Designing a minibinder against ribosomal RNA large subunit methyltransferase H

The site on bacterial ribosomal RNA large subunit methyltransferase H posed a problem of mixed chemistry. Its largely helical surface set nonpolar side chains among charges and hydroxyl groups, so a binder had to bury the former without leaving the latter stripped of water and unpaired. All structures and binding outcomes described here were computed, and none came from an experiment.

Target sequence: MIINIISIGKIKEPYIKDAVLEYKKRLGPYVKIKELELKAESFGADIKEKVKKIEGERLLKSLEKYNKENIFLLDENEKEYSSIGFSRLLESKDELVFVVAGSLGWSDDLRQSSFKKISLSKMTFPHELARLLLFEQIYRGVTIIKGKDYHY

Starting binder, 89 residues: GKEVEKKLMKFMVEAIIIGDELLDKQEMDALRQTIGDEEFNNEARKLIEAGDYEGLVKLFIKYVKMYLGKDSEDLDQMEEDLLKFVKSQ

Backbone model:
């Protein structure tokens, strides 16, 4: 199973970096995690919508090589997945692509795209916490899949 | 301010780590709902500003129990672990 995670910007907080590394370590025996951190545009530019558009174009370009049916945008406005529902998604495909918006959110092109969308929560999270929660949900989903494989 | 937000984020990250070790699927779903709850976040910031970290832990556990819809021994243990964490800060 290959899981691609494409995101805008870097994780800056050391304790979030450490938590993400711990989940990656736990996941390593079961899942190949591939991460791509795309450049976050400077907030010194005065127009947030222009920044969102530039970041969206970078995301769209990075997605061209993947099967569109394997791509899921993390979007708090969509139906929230339970841990069991998410585990079924993880089990259903050999390769998945999860896309995490930058701190400004989705461009109009991505918001209006036909890409499938999932929610970690109906509430808005800071971008770095959203990335940690994605790793936590992947970890939980994998542990649920493995629980099905054990005969006890 | 910025200091309050950092403290809240650090608390939430520790709660996720502890929860992942202690909580079952439903309890962890309730924890995620709590972290995303606007009223919880607003009240949590007030408690951090006041230096009331024990109040923060109690508020957090109250909200998780609310979303779960029942009491839980795992959440009682989590409360104890979070209290240790905030006292060590």
């Amino acid at each position: 199973m290959i899981i691609n995670i494409i995101s805008i910007g870097k994780i800056k907080e050391p304790y979030i970096k450490d938590a993400v590394l711990e989940y990656k370590k736990r996941l390593g025996p079961y899942v190949k995690i591939k991460e791509l951190e795309l450049k976050a545009e400077s907030f010194g530019a005065d127009i947030k919508e222009k920044v969102k558009k530039i970041e969206g174009e970078r995301l769209l370009k990075s997605l061209e090589k993947y099967n569109k049916e394997n791509i899921f945008l993390l979007d708090e406005n969509e139906k929230e997945y339970s841990s069991i529902g998410f585990s079924r998604l993880l089990e259903s495909k050999d390769e998945l692509v999860f896309v995490v918006a930058g701190s400004l959110g989705w461009s109009d092109d991505l918001r209006q795209s036909s890409f499938k969308k999932i929610s970690l929560s109906k509430m808005t999270f800071p971008h770095e916490l959203a990335r940690l929660l994605l790793f936590e949900q992947i970890y939980r989903g994998v542990t649920i899949i493995k629980g099905k494989d054990y005969h006890y | 301010g910025k200091e309050v937000e950092k403290k809240l984020m650090k608390f939430m990250v520790e709660a996720i780590i502890i929860g992942d070790e202690l909580l079952d699927k439903q309890e962890m779903d309730a924890l995620r709902q709590t972290i995303g709850d606007e009223e919880f976040n607003n009240e949590a910031r007030k408690l951090i500003e006041a230096g009331d970290y024990e109040g923060l832990v109690k508020l957090f556990i109250k909200y998780v129990k609310m979303y779960l819809g029942k009491d839980s021994e795992d959440l009682d243990q989590m409360e104890e672990d979070l209290l240790k964490f905030v006292k060590s800060q």

In the starting model, the binder's first helix lay along the target's Tyr15, Ala19, Tyr23 and Leu132, and its second reached Ser83, Phe125 and Glu136. All mutations were in the binder. Each mutant was made from, and compared with, the best design so far, called the parent sequence.

Mutant 1. R32N replaced an arginine that formed a salt bridge with the target's Glu136, hydrogen-bonded to Ser83 and lay against Leu133 and Gln137. Predicted binding was weaker, and the parent sequence was retained. The mutant could not be placed on the target with confidence, probably because asparagine lacks both the reach and the charge to pair with Glu136.

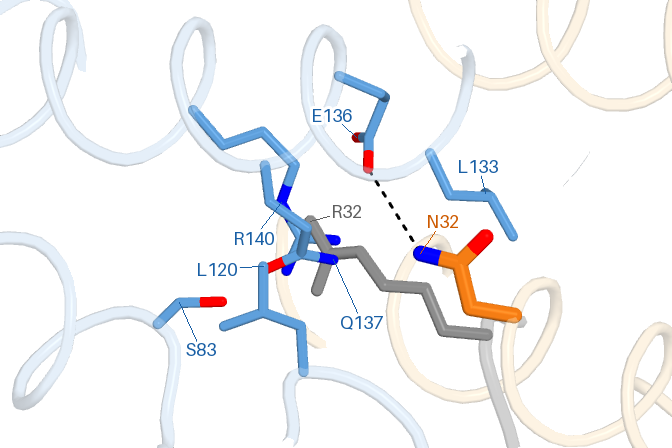
R32N is shown with the target's Ser83, Glu136 and Gln137, with the old side chain in gray, the new one in orange and target residues in blue. These views use one predicted model apiece and draw its polar contacts as dashes; some don't hold up in repeat predictions, and the text doesn't count them.

Mutant 2. E38M altered a third-helix glutamate that only grazed the target's Met123. The predicted effect was neutral, and the mutation was not kept. Met38 found no lasting partner, and the binder's Val13 lost contact with the target's Ile16. Position 38 seemed too peripheral for a nonpolar side chain to help.

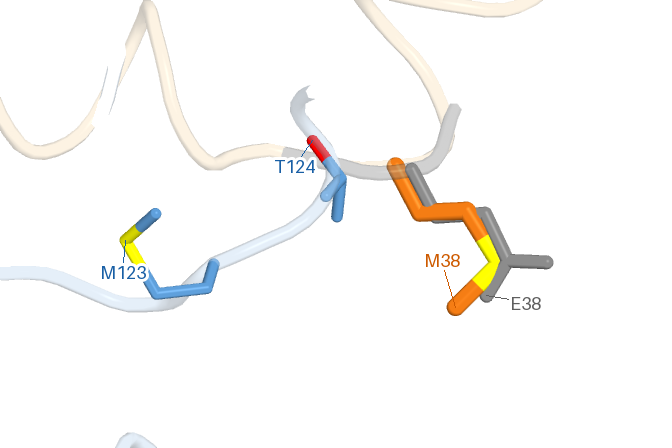
E38M is shown with the target's Met123 and Thr124.

Mutant 3. M9Q, K25Y and G36A were made together. On the target, Met9 had touched Tyr15, Ile16, Pro126 and Leu129, Lys25 had rested on Ile84 and Ile144, and Gly36 had skimmed Ser121, Met123 and Phe125. Predicted binding was stronger, and this became the parent sequence. Gln9 traded nonpolar contacts for a hydrogen bond to the target's Tyr15, Tyr25 added Ser83 and Arg140 to the lysine's partners, and Ala36 remained marginal. An aromatic ring plausibly suited the isoleucine patch better than lysine, although no single mutation could be credited.

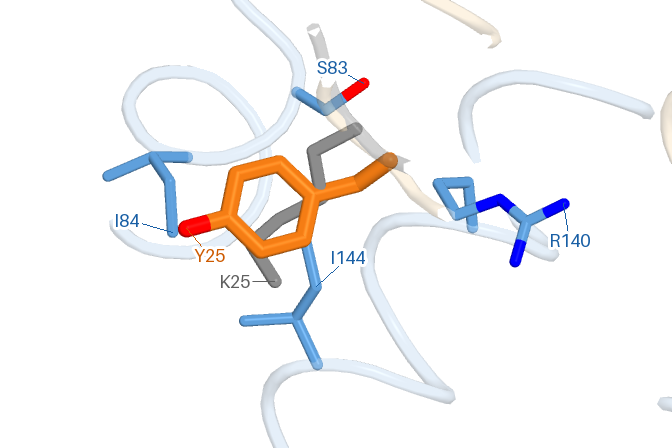
K25Y is shown with the target's Ser83, Ile84, Arg140 and Ile144.

Mutant 4. D29Q lengthened and neutralized an aspartate that hydrogen-bonded to both the backbone and the side chain of the target's Ser83. The predicted effect was strongly negative, and Asp29 stayed. No reliable complex emerged. A short carboxylate can accept hydrogen bonds from a serine's backbone NH and hydroxyl at once, an arrangement that glutamine probably could not reproduce.

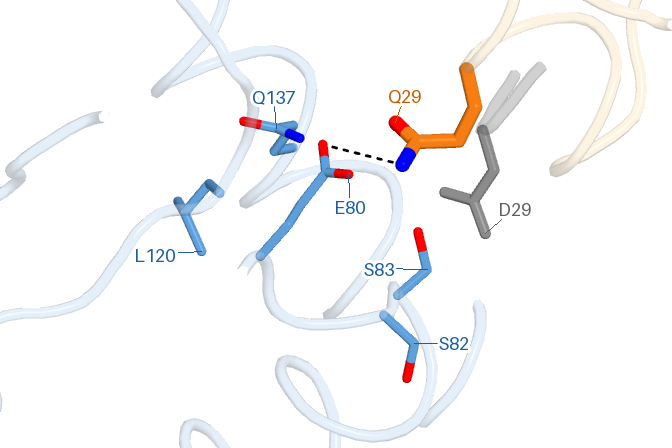
D29Q is shown with the target's Ser82, Ser83 and Gln137.

Mutant 5. I16L, M28I and A36N changed residues that had met, respectively, the target's Leu133 and Glu136, Glu136 alone, and the edge of the loop from Ser121 to Phe125. Predicted binding was about the same, so the parent sequence stood. Asn36 hydrogen-bonded to the target's Ser121 and settled against Met123 and Phe125. Leu16 gave up Leu133 but made a backbone hydrogen bond with the target's Tyr23, and Ile28 shifted to Arg140. The binder's Tyr25 meanwhile lost the target's Ser83 and Arg140, so gains and losses may have cancelled.

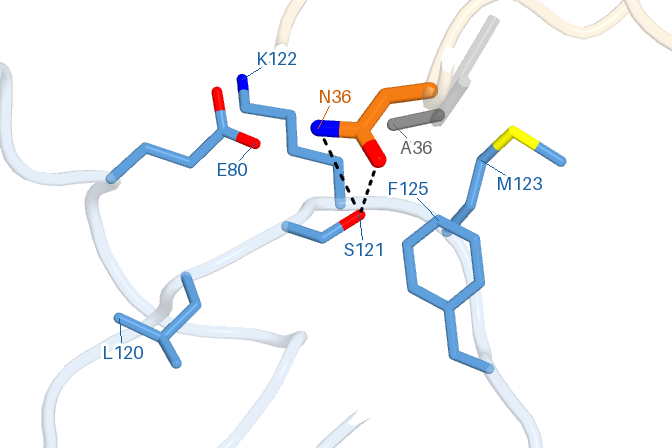
A36N is shown with the target's Ser121, Met123 and Phe125.

Mutant 6. I16V and I17M replaced adjacent isoleucines, the first touching the target's Leu133 and Glu136 and the second its Ala19. The pair left predicted binding essentially unchanged and was not adopted. Met17 extended beyond Ala19 to the target's Glu22 and Tyr23, while the smaller Val16 no longer reached Leu133. One change may have offset the other.

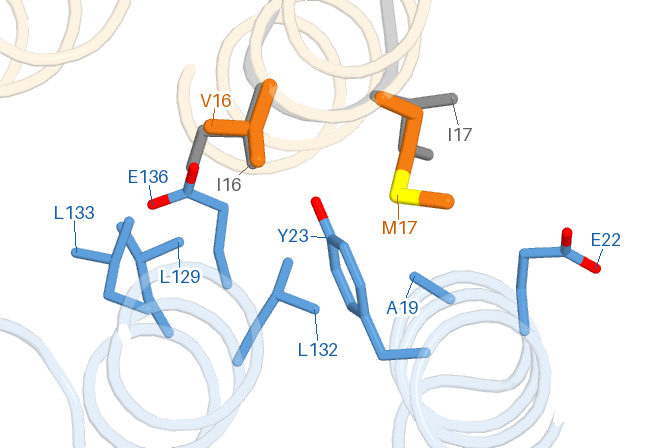
I16V and I17M are shown with the target's Ala19, Glu22, Tyr23, Leu133 and Glu136.

Mutant 7. Q9N shortened the glutamine bonded to the target's Tyr15, and D24Y replaced a loop aspartate at the fringe of the target's Arg140. Predicted binding was much weaker, and both were discarded. The binder's position became uncertain. Asparagine may have fitted poorly where the longer glutamine and methionine had both reached Tyr15, or tyrosine may have disturbed the loop.

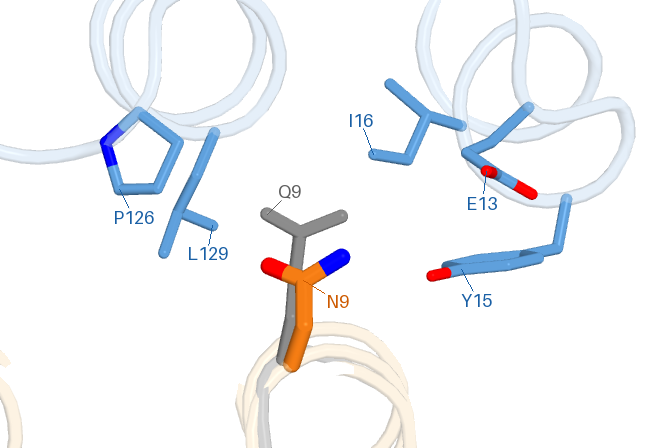
Q9N, laid onto the parent's pose, is shown with the target's Tyr15, Ile16 and Pro126.

Mutant 8. I17K and N41H altered residues resting on the target's Ala19 and Met123, respectively. The result was a large negative predicted effect, and the parent sequence was kept. No dependable binding arrangement was found. A charge beside the alanine's methyl group could have been costly to bury, but the histidine might equally have been responsible.

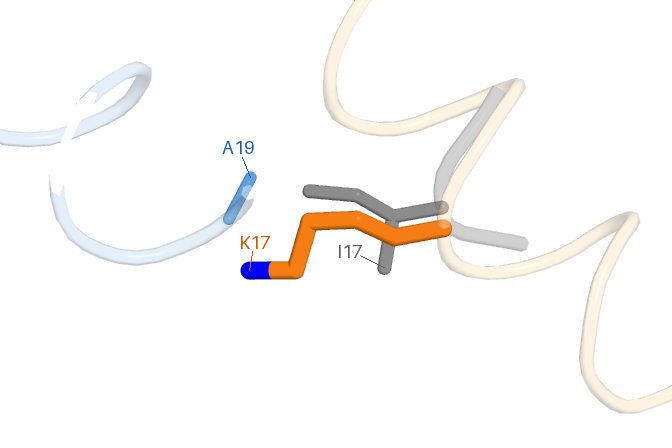
I17K is shown with the target's Ala19.

Mutant 9. I17M was paired with E21K. Ile17 had touched the target's Ala19, and Glu21, salt-bridged to the target's Arg26 at the start, by now only brushed it. The predicted effect was positive, and both mutations entered the parent sequence. Met17 again spanned the target's Ala19, Glu22 and Tyr23, whereas Lys21 brought a like charge near Arg26. The methionine's wider coverage, this time with the binder's Ile16 intact, was the likelier explanation, though it was not tested alone.

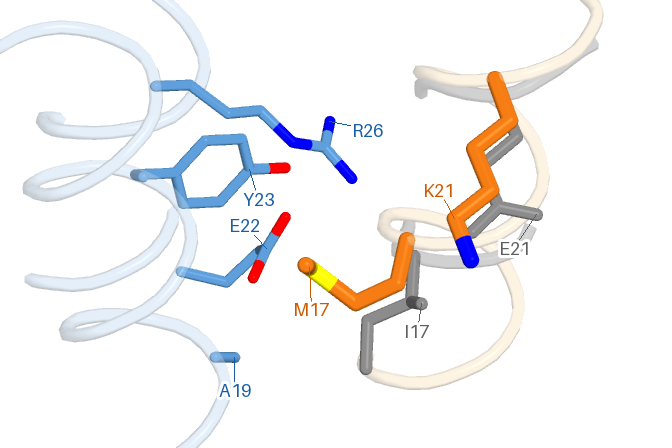
I17M and E21K are shown with the target's Ala19, Glu22, Tyr23 and Arg26.

Mutant 10. M17A truncated the methionine lying across the target's Ala19, Glu22 and Tyr23, and L23F enlarged a loop residue whose backbone hydrogen-bonded to the target's Arg140. Far weaker predicted binding ruled the pair out. The model gave no trustworthy placement. Alanine could not have covered the same surface, and phenylalanine may have displaced the loop, but their effects were not separable.

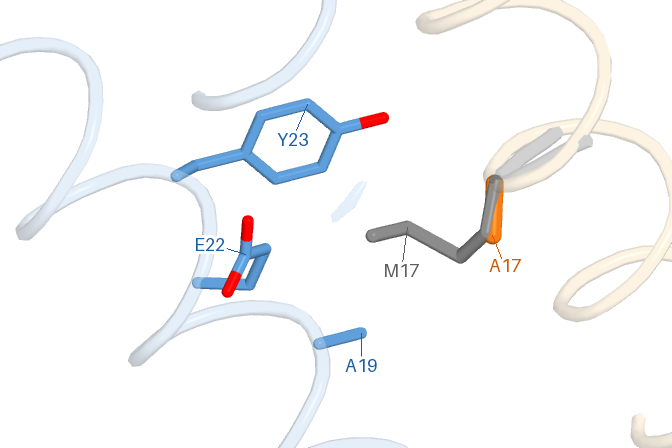
M17A, laid onto the parent's pose, is shown with the target's Ala19, Glu22 and Tyr23.

Mutant 11. Y25M removed the ring that lay against the target's Ser83, Ile84, Arg140 and Ile144. Predicted binding weakened, and tyrosine was retained. Met25 kept only Ser83. The binder's Asp29 and Arg32 each lost a hydrogen bond to that serine, and its Asp20 lost a salt bridge to the target's Arg140, although Ala36 drew closer to the target's Met123 and Phe125. The rigid ring appeared both to cover the isoleucines and to steady the neighboring polar bonds.

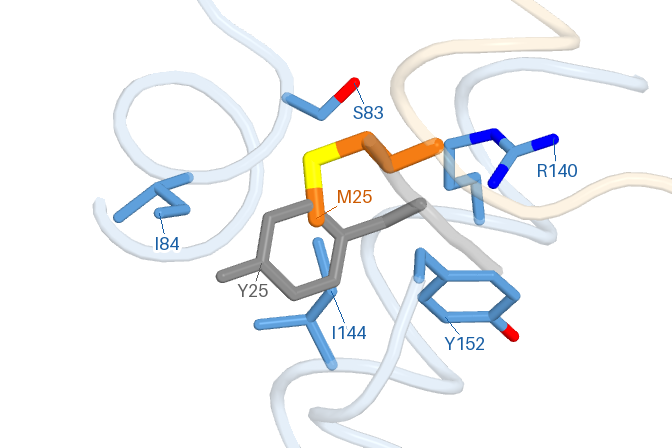
Y25M is shown with the target's Ser83, Ile84, Arg140 and Ile144.

Mutant 12. G69K replaced a loop glycine that had no persistent contact with the target. Predicted binding was stronger, making this mutant the parent sequence. Lys69 had no steady partner either, so the contacts did not explain the gain.

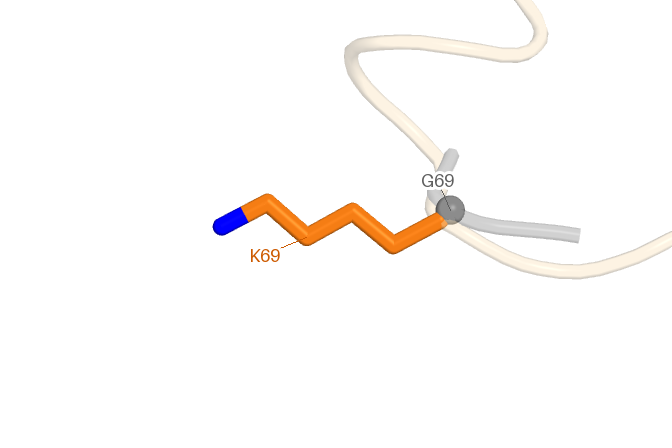
G69K is shown, with no target residue close enough to be drawn.

Mutant 13. K21R exchanged one basic residue for another at a position that by then had no stable target contact. The predicted effect was negligible, and lysine stayed. Arg21 likewise remained unengaged. The binder's Asp20 gained a salt bridge with the target's Arg26 and moved away from Glu136, but lost a hydrogen bond to the target's Tyr23, apparently an even trade.

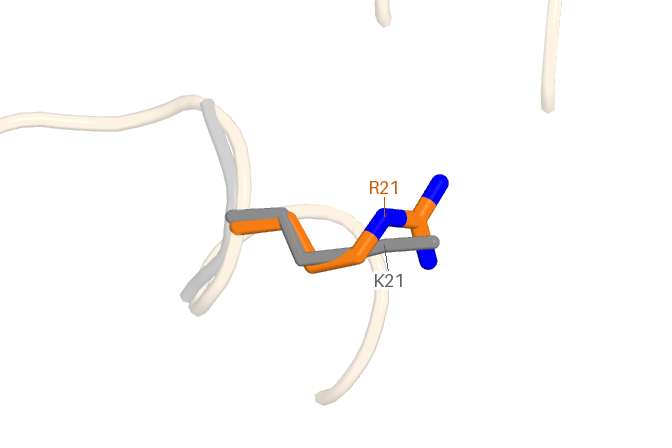
K21R is shown, with no target residue close enough to be drawn.

Mutant 14. K21R was combined with E73D in the fifth helix, and neither original residue had a steady target partner. Predicted binding held level, and neither mutation was kept. Arg21 just reached the target's Arg26 and Tyr150, Asp73 stayed clear, and the binder's Asp20 switched partners as before. Conservative changes outside the main interface seemed to matter little.

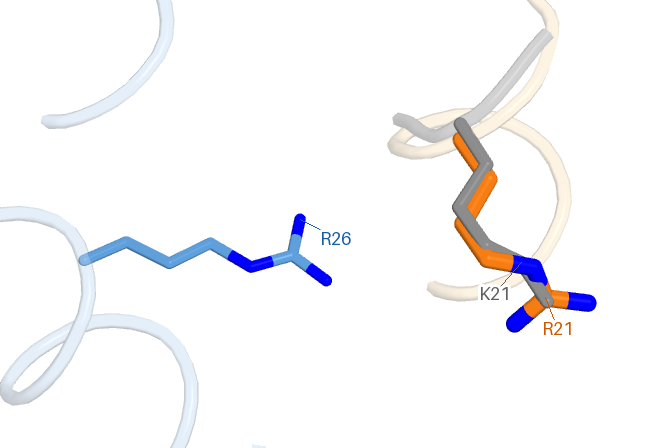
K21R is shown with the target's Arg26.

Mutant 15. G19Q added a side chain at a glycine that lightly touched the target's Arg140, and I35K replaced an isoleucine seated against the target's Phe125 and Leu133. The predicted effect was severely negative, and the parent sequence remained. The complex could not be modelled with confidence. Lysine would have put a charge on a nonpolar patch, and glutamine may have crowded Arg140; either could have sufficed.

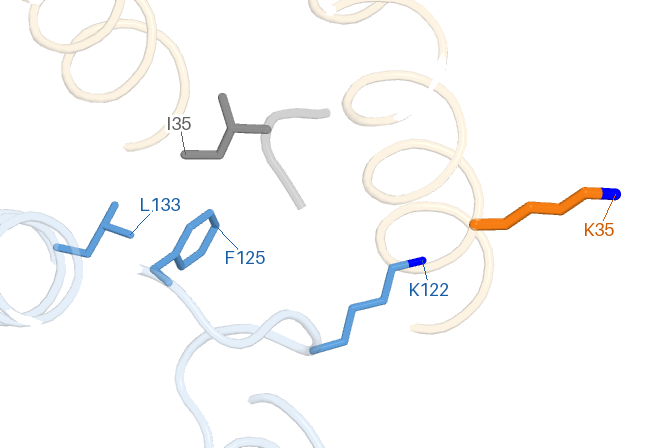
I35K, laid onto the parent's pose, is shown with the target's Lys122, Phe125 and Leu133.

Mutant 16. M17K, D29Y and R32G were introduced together. Met17 had covered the target's Ala19, Glu22 and Tyr23, Asp29 had bonded to Ser83, and Arg32 had bonded to Ser83, Gln137 and Glu136. Predicted binding was far weaker, and all were rejected. No credible pose remained. Blame could not be apportioned, but the result agreed with the single mutations at positions 29 and 32.

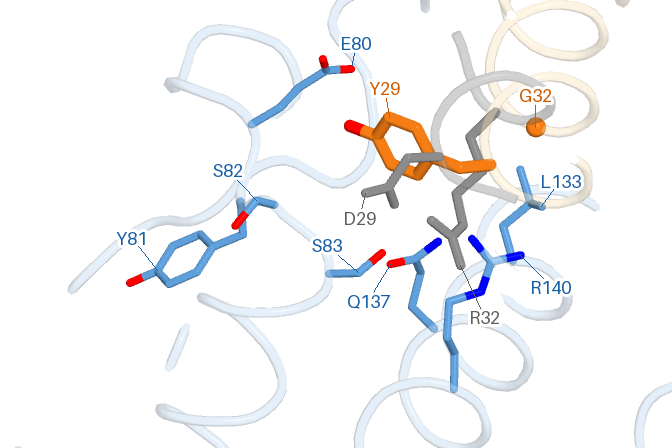
D29Y and R32G are shown with the target's Ser83, Gln137 and Arg140.

Mutant 17. I18F and K21R changed first-helix residues that lacked regular contact with the target. There was no appreciable predicted effect, and the parent sequence was unchanged. Phe18 found no partner, and Arg21 sat near the like charge of the target's Arg26. The added ring presumably had no target surface to bury.

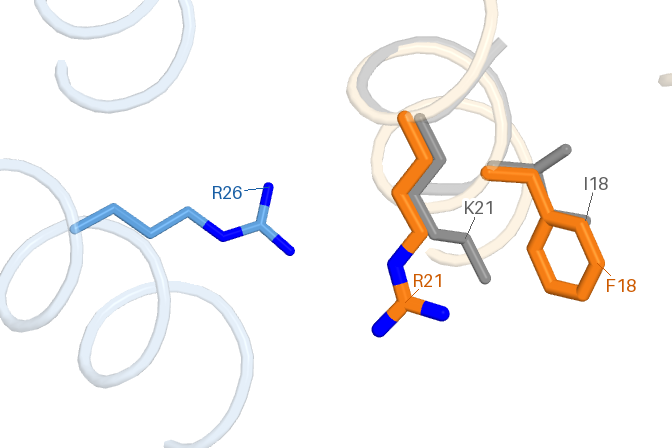
K21R and I18F are shown with the target's Arg26.

Mutant 18. D20F was made with V86I. Asp20 had hydrogen-bonded to the target's Tyr23, touched Tyr139 and paired with Arg140, while lying close to the like-charged Glu136. Val86 had no steady target contact. The predicted effect was positive, and both mutations were carried forward. Phe20 nestled among the target's Glu22, Tyr23, Arg26 and Tyr139, while Ile86 stayed off the interface. The target's Arg140 gained a hydrogen bond to the backbone of the binder's Gly19, and the binder's Ile16 moved from the target's Glu136 to Leu132. Aromatic packing and relief of repulsion probably outweighed the lost salt bridge, though V86I may have contributed.

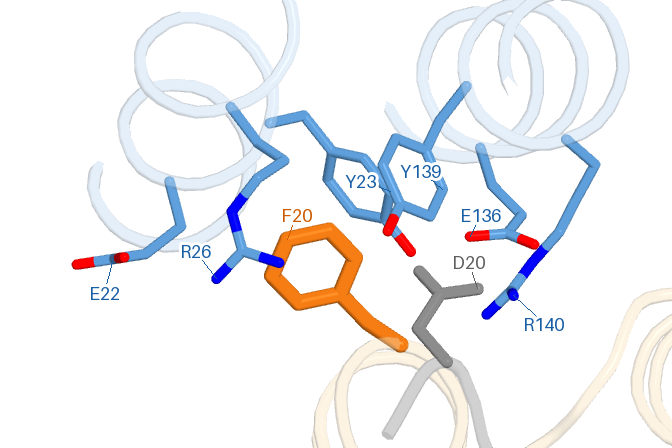
D20F is shown with the target's Tyr23, Arg26, Glu136, Tyr139 and Arg140.

Mutant 18 was the best design overall, carrying M9Q, I17M, D20F, E21K, K25Y, G36A, G69K and V86I. Its interface was modelled with confidence, and its predicted binding was far stronger than that of the starting binder.

Final sequence: GKEVEKKLQKFMVEAIMIGFKLLDYQEMDALRQTIADEEFNNEARKLIEAGDYEGLVKLFIKYVKMYLKKDSEDLDQMEEDLLKFIKSQ

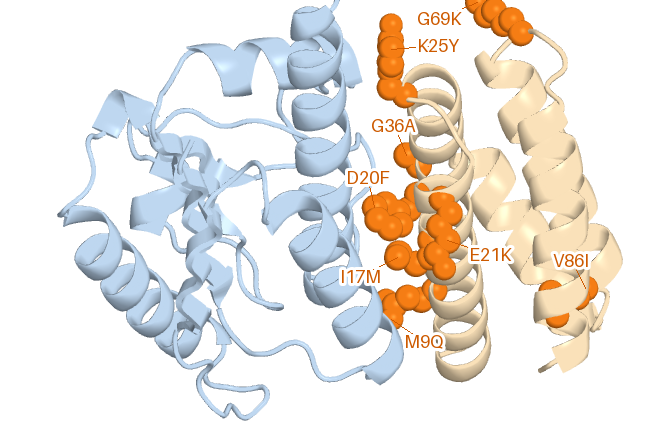
The whole final complex is shown with the target in pale blue, the binder in pale orange and the side chains that differ from the start as orange spheres.

The predictions favored a precise polar center surrounded by nonpolar and aromatic contacts. Single mutations gave the firmest evidence: the binder needed a short carboxylate at position 29 for the target's Ser83, a long cation at 32 for Glu136 and Gln137, and preferably an aromatic ring at 25 over Ile84 and Ile144.

Combined mutations suggested methionine at binder position 17 across the target's Ala19, Glu22 and Tyr23, phenylalanine at 20 between Tyr23 and Tyr139, and glutamine at 9 for Tyr15. The best model also kept aliphatic side chains at binder positions 13, 16 and 35 against the target's Leu132, Leu133 and Phe125, and offered Arg140 the binder's backbone at 19 and 23. Lysine at 69 was favored for reasons the contacts did not reveal.

The predictions argued against replacing the binder's Asp29 or Arg32 and, less conclusively, against lysine at 17 or 35, alanine at 17, asparagine at 9 and added bulk at 19, 23 or 24. The changes tried at peripheral positions 18, 38 and 73 brought no predicted benefit.